Point mutations in a nanobody against the OTU domain of Arabidopsis deubiquitinating enzyme 4

The starting design is a 120-residue nanobody (VHH) that cannot be placed on its target with any confidence. That target is the OTU domain of OVARIAN TUMOR DOMAIN-containing deubiquitinating enzyme 4 from Arabidopsis thaliana. All structures and changes in binding described here are predictions, and none has been measured.

Target sequence: YSIIGIPGDGRCLFRSVAHGFCLRSGKLAPGEKMQRELADELRTRVADEFIQRRQETEWFVEGDFDTYVRQIRDPHVWGGEPELFMASHVLQMPITVYMKDDKAGGLISIAEYGQEYGKDDPIRVLYHGFGHYDALLLH

Starting nanobody: QVQLVESGGGMVQPGGSLRLSCAASGFSIRTHSMSWVRRAPGKGPEWVSTIMAISGTTSYADSVKGRFTISRDNAKNTLYLQMNSLKPEDTALYYCATESLGGYEPEVHWGQGTQVTVSS

Predicted complex (target, then binder):
Amino acid sequence: YSIIGIPGDGRCLFRSVAHGFCLRSGKLAPGEKMQRELADELRTRVADEFIQRRQETEWFVEGDFDTYVRQIRDPHVWGGEPELFMASHVLQMPITVYMKDDKAGGLISIAEYGQEYGKDDPIRVLYHGFGHYDALLLH
Amino acid sequence: QVQLVESGGGMVQPGGSLRLSCAASGFSIRTHSMSWVRRAPGKGPEWVSTIMAISGTTSYADSVKGRFTISRDNAKNTLYLQMNSLKPEDTALYYCATESLGGYEPEVHWGQGTQVTVSS
């Protein structure tokens, strides 16, 4: 596998997912500027998806729902599991989250979202356990 | 103000058990994925276990699978790590960590750590 390093600029979750979406869609890997723009677009659509699915999303957001959604629209606000869940709906694709097993040097799948959109060739992201995500390519 | 406080470490013989706690304040663990990470003397950080906030799915490093159990009590805002069948190689400083809490800066929150020492 290959790890595509992603800047830790608050966009890393969205950058990682957008990068994987491009590769899964048969497109060239985005450059840094295109990756940022795609990440910001995905974030906006994720925020809209929260609102569209409020009945099923309100229970897992912290605090006031409207405040949460306004905050996640800010491109500098870090995303987490709720945003991965919504991104799978926005893209209508499965997303698989991995962590690295440092002892074995391999990858462990720790979460799957969007399984209703298929199970083949998910968008793959690497979670470092500290809020940071990188894009992941399996060979 | 975000704070993570680990406790429950100590000295134990091989084969023994310990239960670590991580008390969180300033945010809700119900809505954030939480992890245990350990650092052995002279080594870098090693991921141990994660519990996902939404799914509740638990994951473990191969070196601890079957022996360690991550759990949480959302009402007490506390994360746990039950460690059974402890081995000398489990000796480390154990930290809980959370993903970024939606702040405007890239920020990882760690506790101070709790020491686990497994020796005969």

Residues are numbered sequentially along each chain, not by an antibody scheme. Each variant is made from the best design so far, called the reference, and compared with it.

1. Thr57Gln, in CDR2, is computed to be strongly favorable. The nanobody now has a discernible pose, with Gln57 lying against target Ile110 and Ala111 and hydrogen bonding to the backbone of target Glu112. These residues belong to a strand, and glutamine plausibly suits it by carrying an amide far enough out to reach the main chain. This variant becomes the reference.

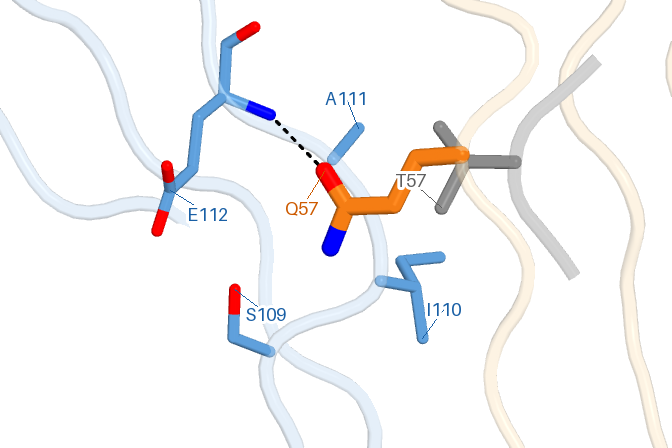
Thr57Gln beside target Ser109, Ile110, Ala111 and Glu112, with the old side chain in gray, the new one in orange and target residues in blue. Dashes in these pictures mark polar contacts in a single prediction; the description keeps to bonds found in a majority of the models.

2. Leu101His, in CDR3, is computed to be favorable. Leucine makes no consistent contact, whereas histidine hydrogen bonds to target Tyr68 and rests against that residue and target Gly79, Gly80 and Pro82. A flat, polar ring probably fits this mix of tyrosine and glycine backbone better than a branched hydrocarbon does. His101 is carried forward with Gln57.

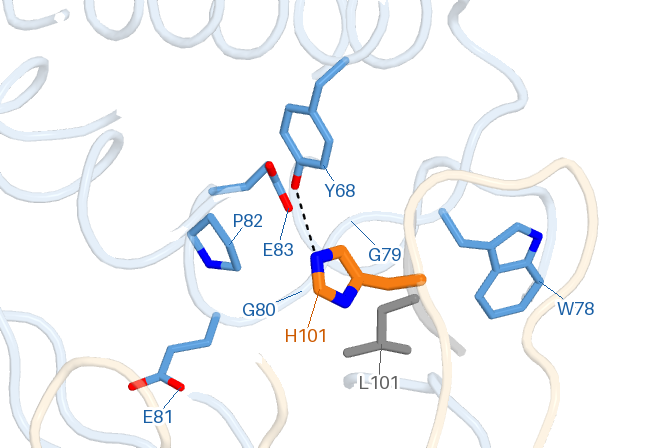
Leu101His with target Tyr68 and the stretch from Trp78 to Glu83.

3. Arg30Leu in CDR1 and Gln57Val in CDR2 are together computed to be strongly unfavorable. In the reference, Arg30 leans on target Trp59 and bonds to its backbone, while Gln57 hydrogen bonds along the target strand at Ser109, Ala111 and Glu112. Neither replacement side chain can form hydrogen bonds, and the pose becomes uncertain again. The loss cannot be divided between the mutations, and both are dropped.

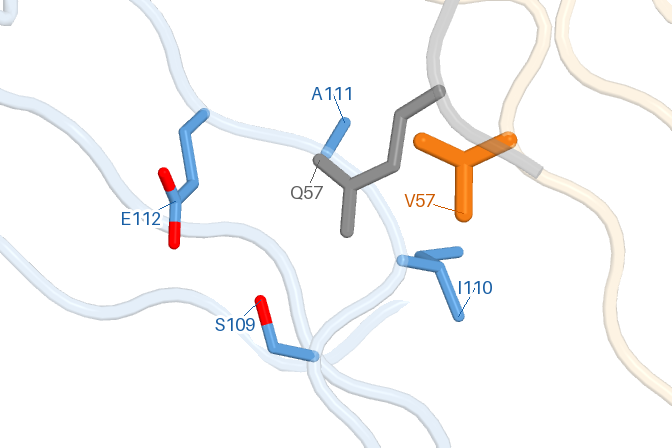
Gln57Val with target Ser109, Ile110, Ala111 and Glu112.

4. For Glu105Pro, in CDR3, the computed effect is neutral. Glutamate only grazes target Trp78, while proline settles against it, a common pairing of rings. Elsewhere, however, binder Gln57 loses hydrogen bonds to target Ser109 and Glu112 and its contact with Ala111, which may cancel the gain. The reference is unchanged.

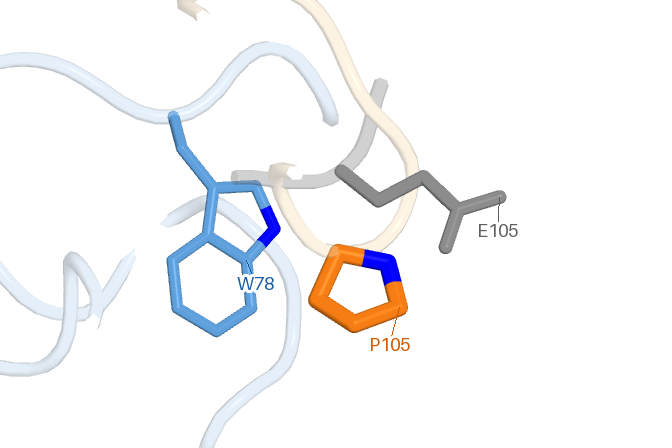
Glu105Pro beside target Trp78.

5. Ser33Ala, in CDR1, makes essentially no difference to predicted binding. Serine has no lasting target partner in this reference, and alanine merely brushes target Glu81, so removing the hydroxyl seems to give up little. Some contacts shift elsewhere without net effect, and Ser33 stays.

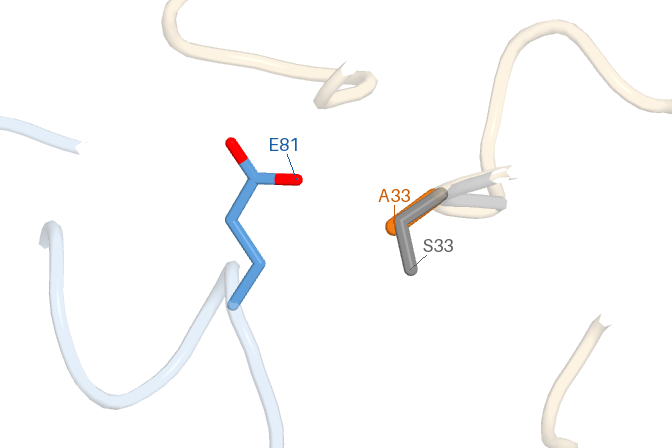
Ser33Ala beside target Glu81.

6. Ser28Thr, in CDR1, is computed to be neutral. Either residue hydrogen bonds to target Glu62 through its own backbone, an interaction that need not depend on an extra methyl group. Binder Trp47 gains contacts, while the losses include the bond from binder Arg30 to the backbone of target Trp59. The reference stands.

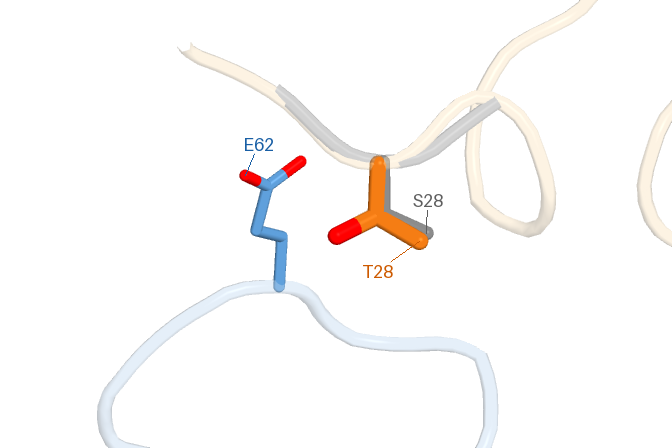
Ser28Thr beside target Glu62.

7. With Met52His, in CDR2, the computed change is strongly unfavorable. Methionine lies across target Glu81, Ile110 and Ala111. Histidine gains a hydrogen bond to the Ile110 backbone but stays packed only against Ala111, and binder Trp47 loses target Met99 and Ile108. The likely lesson is that a new hydrogen bond need not repay the loss of a flexible, nonpolar side chain that fits. Met52 is retained.

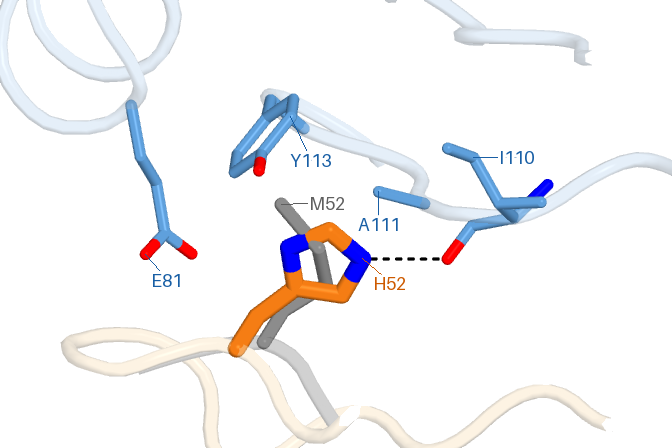
Met52His among target Glu81, Ile110, Ala111 and Tyr113.

8. Arg30Phe, in CDR1, is computed to be unfavorable. Phenylalanine still meets target Trp59 but cannot bond to its backbone, and binder Ser28 loses its bond to target Glu62. Because the Trp59 bond also disappears in variant 6 at no net cost, it is an incomplete explanation. Arginine's flexibility or charge may suit this loop better than a rigid ring, and Arg30 stays.

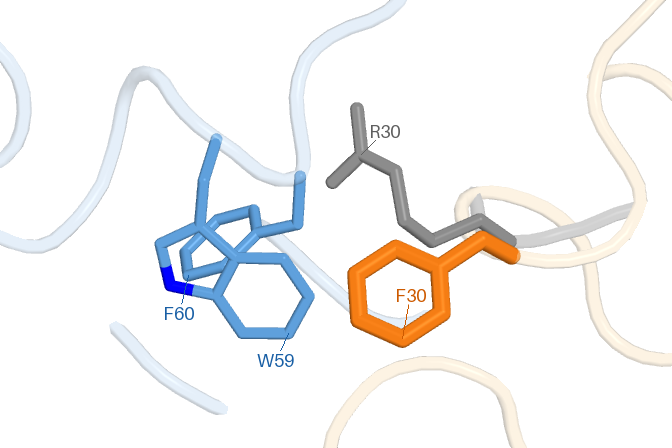
Arg30Phe with target Trp59 and Phe60.

9. At the CDR3 position changed in variant 2, His101Gly is computed to be unfavorable. Glycine gives up target Tyr68 and Pro82 and only skims target Trp78, Gly79 and Gly80. Further along the loop, binder Tyr104 loses its backbone bond to target Trp78, and binder Pro106 leaves target Phe130. Since both leucine and glycine fare worse, histidine seems to offer a fit that neither nonpolar bulk nor flexibility supplies. It is kept.

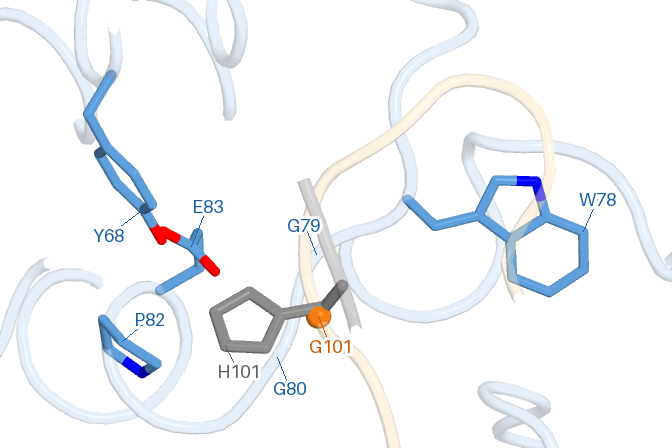
His101Gly with target Tyr68, Trp78, Gly79, Gly80, Pro82 and Glu83.

10. Combining Ser28Thr with Glu105Pro is computed to be slightly favorable. Thr28 keeps the backbone bond to target Glu62, and Pro105 sits against target Trp78, which glutamate hardly reaches. The Gln57 losses of variant 4 do not recur, although binder Arg30 and His101 lose their hydrogen bonds to target Trp59 and Tyr68, respectively. Each mutation is neutral alone, and the contacts do not clearly explain the small joint gain. Both enter the reference.

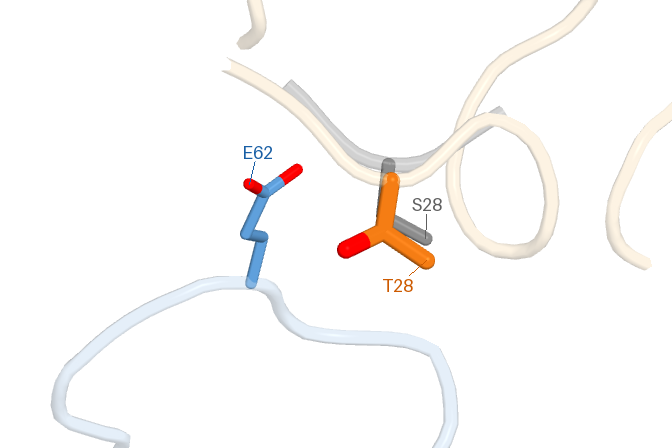
Ser28Thr, one mutation of the pair, beside target Glu62.

11. Met52Phe, in CDR2, is computed to be unfavorable. Phenylalanine touches the same target residues as methionine: Glu81, Ile110 and Ala111. The differences appear in CDR1, where binder Arg30 and Thr31 no longer rest on target Trp59 and Phe60, though they find other contacts. Taken with Met52His, this suggests that the site accommodates a pliable chain better than a ring, even a nonpolar one. Methionine remains.

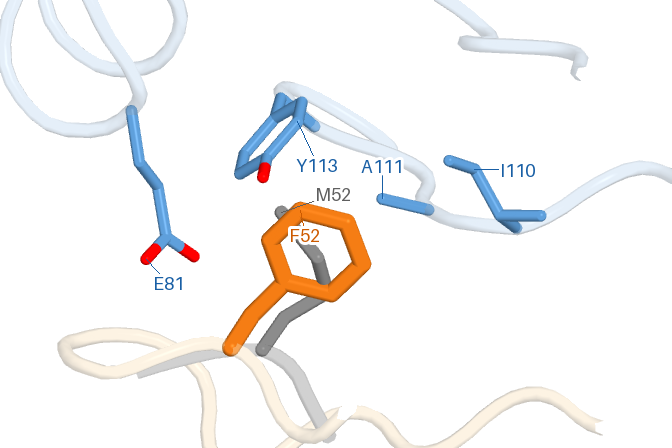
Met52Phe among target Glu81, Ile110, Ala111 and Tyr113.

12. Ser33Ala, now made in the reference carrying Thr28 and Pro105, is computed to be neutral. Here serine does hydrogen bond to target Glu81, and alanine has no regular contact. The bond appears dispensable, perhaps because the CDR2 backbone also supplies partners for that glutamate. The mutation is not adopted.

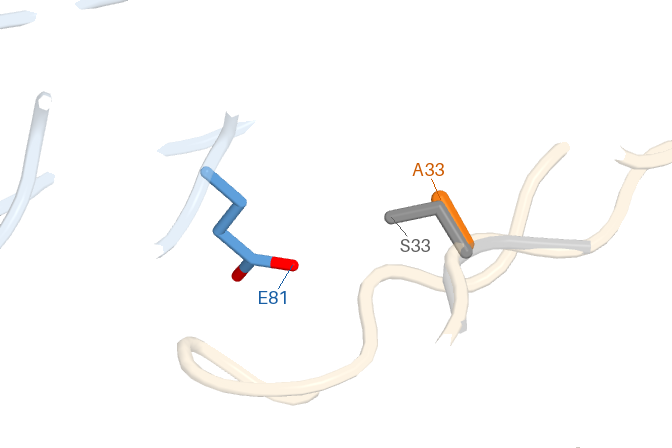
Ser33Ala with target Glu81.

13. The pair Arg30Tyr and Ile54Val, in CDR1 and CDR2, is computed to be strongly unfavorable. Tyr30 still contacts target Trp59. Val54 keeps isoleucine's neighbors, target Phe60, Glu81, Pro82 and Phe85, as well as the backbone bond to Glu81. Binder His32 and Ser33 lose hydrogen bonds while others form, so the contacts alone do not explain a drop this large. Valine may fill the largely nonpolar site less fully, and tyrosine may share the drawback of Phe30, but neither is tested alone. Both are discarded.

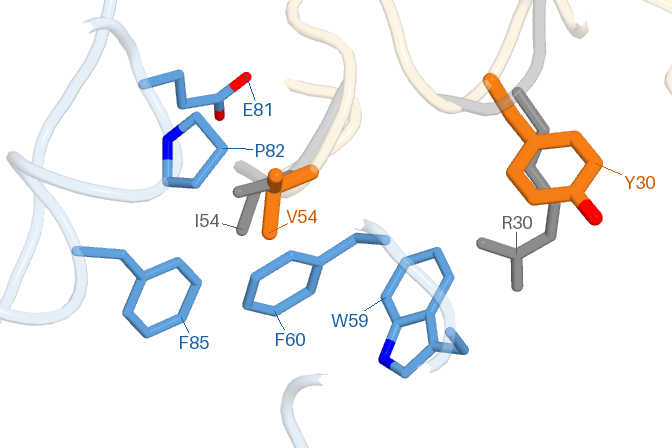
Ile54Val and Arg30Tyr with target Trp59, Phe60, Glu81, Pro82 and Phe85.

14. Glu107Lys, a charge reversal in CDR3, is computed to be unfavorable. Neither side chain is in sustained contact with the target. Binder His32 and Ser33 lose their contacts with target Glu62 and Glu81, respectively, while contacts with target Trp59 are gained. An indirect effect on loop shape or electrostatics is possible, but the cause is unclear. Glu107 stays.

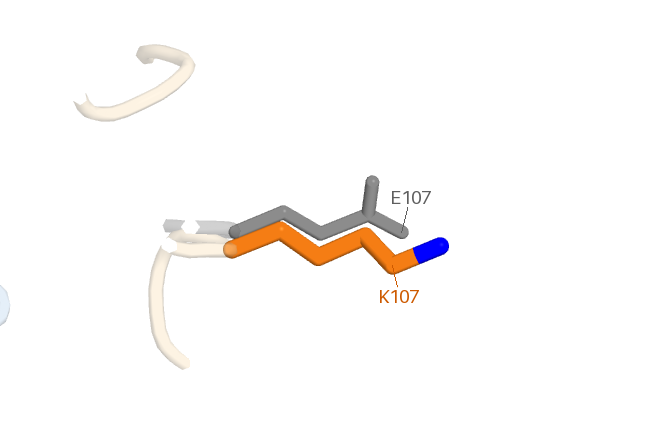
Glu107Lys, with no target residue near enough to be drawn.

15. Ser100Glu, in CDR3, leaves predicted binding about where it was. Neither residue engages the target, which probably leaves room for the larger, charged side chain. Binder His32 loses its contacts with target Glu62 here too, so that loss alone is unlikely to explain variant 14. The reference keeps serine.

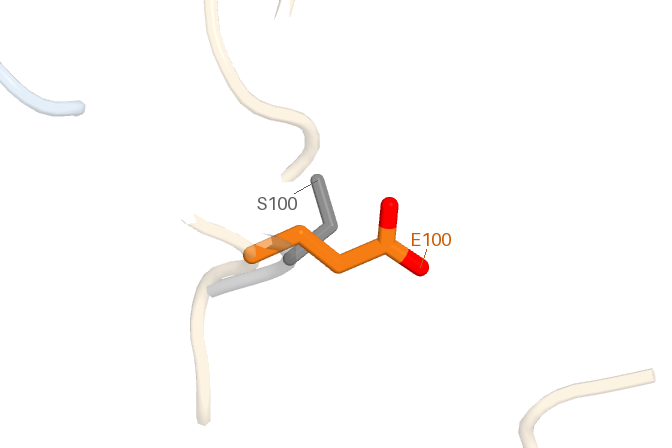
Ser100Glu, with no target residue close enough to appear.

16. Together, Ser33Ala and Ser100Glu are computed to be neutral. Alanine removes the hydrogen bond to target Glu81, binder position 100 still has no stable partner, and binder Arg30 regains its bond to the backbone of target Trp59. Unlike in variant 10, pairing individually neutral mutations brings no gain, and neither is carried forward.

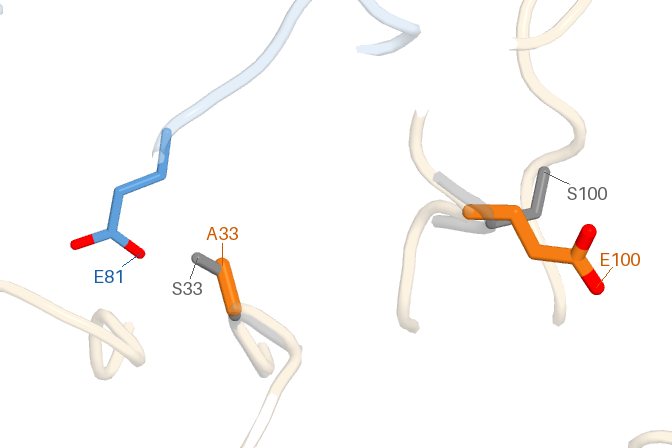
Ser33Ala and Ser100Glu with target Glu81.

The best design overall is variant 10, which carries Ser28Thr, Thr57Gln, Leu101His and Glu105Pro. Its predicted binding is far more favorable than that of the starting design, although confidence in the modelled interface is only moderate.

Final nanobody: QVQLVESGGGMVQPGGSLRLSCAASGFTIRTHSMSWVRRAPGKGPEWVSTIMAISGQTSYADSVKGRFTISRDNAKNTLYLQMNSLKPEDTALYYCATESHGGYPPEVHWGQGTQVTVSS

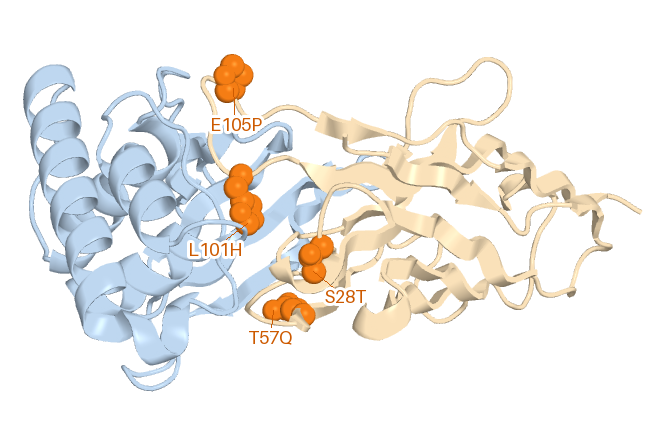
The whole final complex, with the target in pale blue, the binder in pale orange and the side chains that differ from the start as orange spheres.

Against this target, the predictions favor first a CDR2 that engages the target strand from Ser109 to Glu112 and the patch around target Glu81. That means a long, hydrogen-bonding glutamine at binder position 57, the source of the largest gain, and a flexible, nonpolar methionine at 52. Binder Ile54 lies against target Phe60, Pro82 and Phe85, and the backbone of binder residues 53 to 55 bonds to target Glu81.

In CDR3 they favor histidine at 101, against target Tyr68, even though its hydrogen bond is absent from the final model. Binder Pro105 on target Trp78 is part of a slight gain only when paired with Thr28. In CDR1, arginine is the preferred residue at 30, beside target Trp59. Binder Trp47, Glu99, Tyr104 and Pro106 also line the interface, and binder Glu46 forms a salt bridge with target Lys103, but their side-chain preferences are untested.

The predictions disfavor histidine or phenylalanine at binder position 52, phenylalanine at 30, glycine at 101 and lysine at 107, along with the pairs Arg30Leu with Gln57Val and Arg30Tyr with Ile54Val. Alanine at 33 and glutamate at 100 are tolerated without benefit. Overall, they favor keeping side chains that fit the strand and its neighboring nonpolar surfaces over trading that fit for an extra hydrogen bond.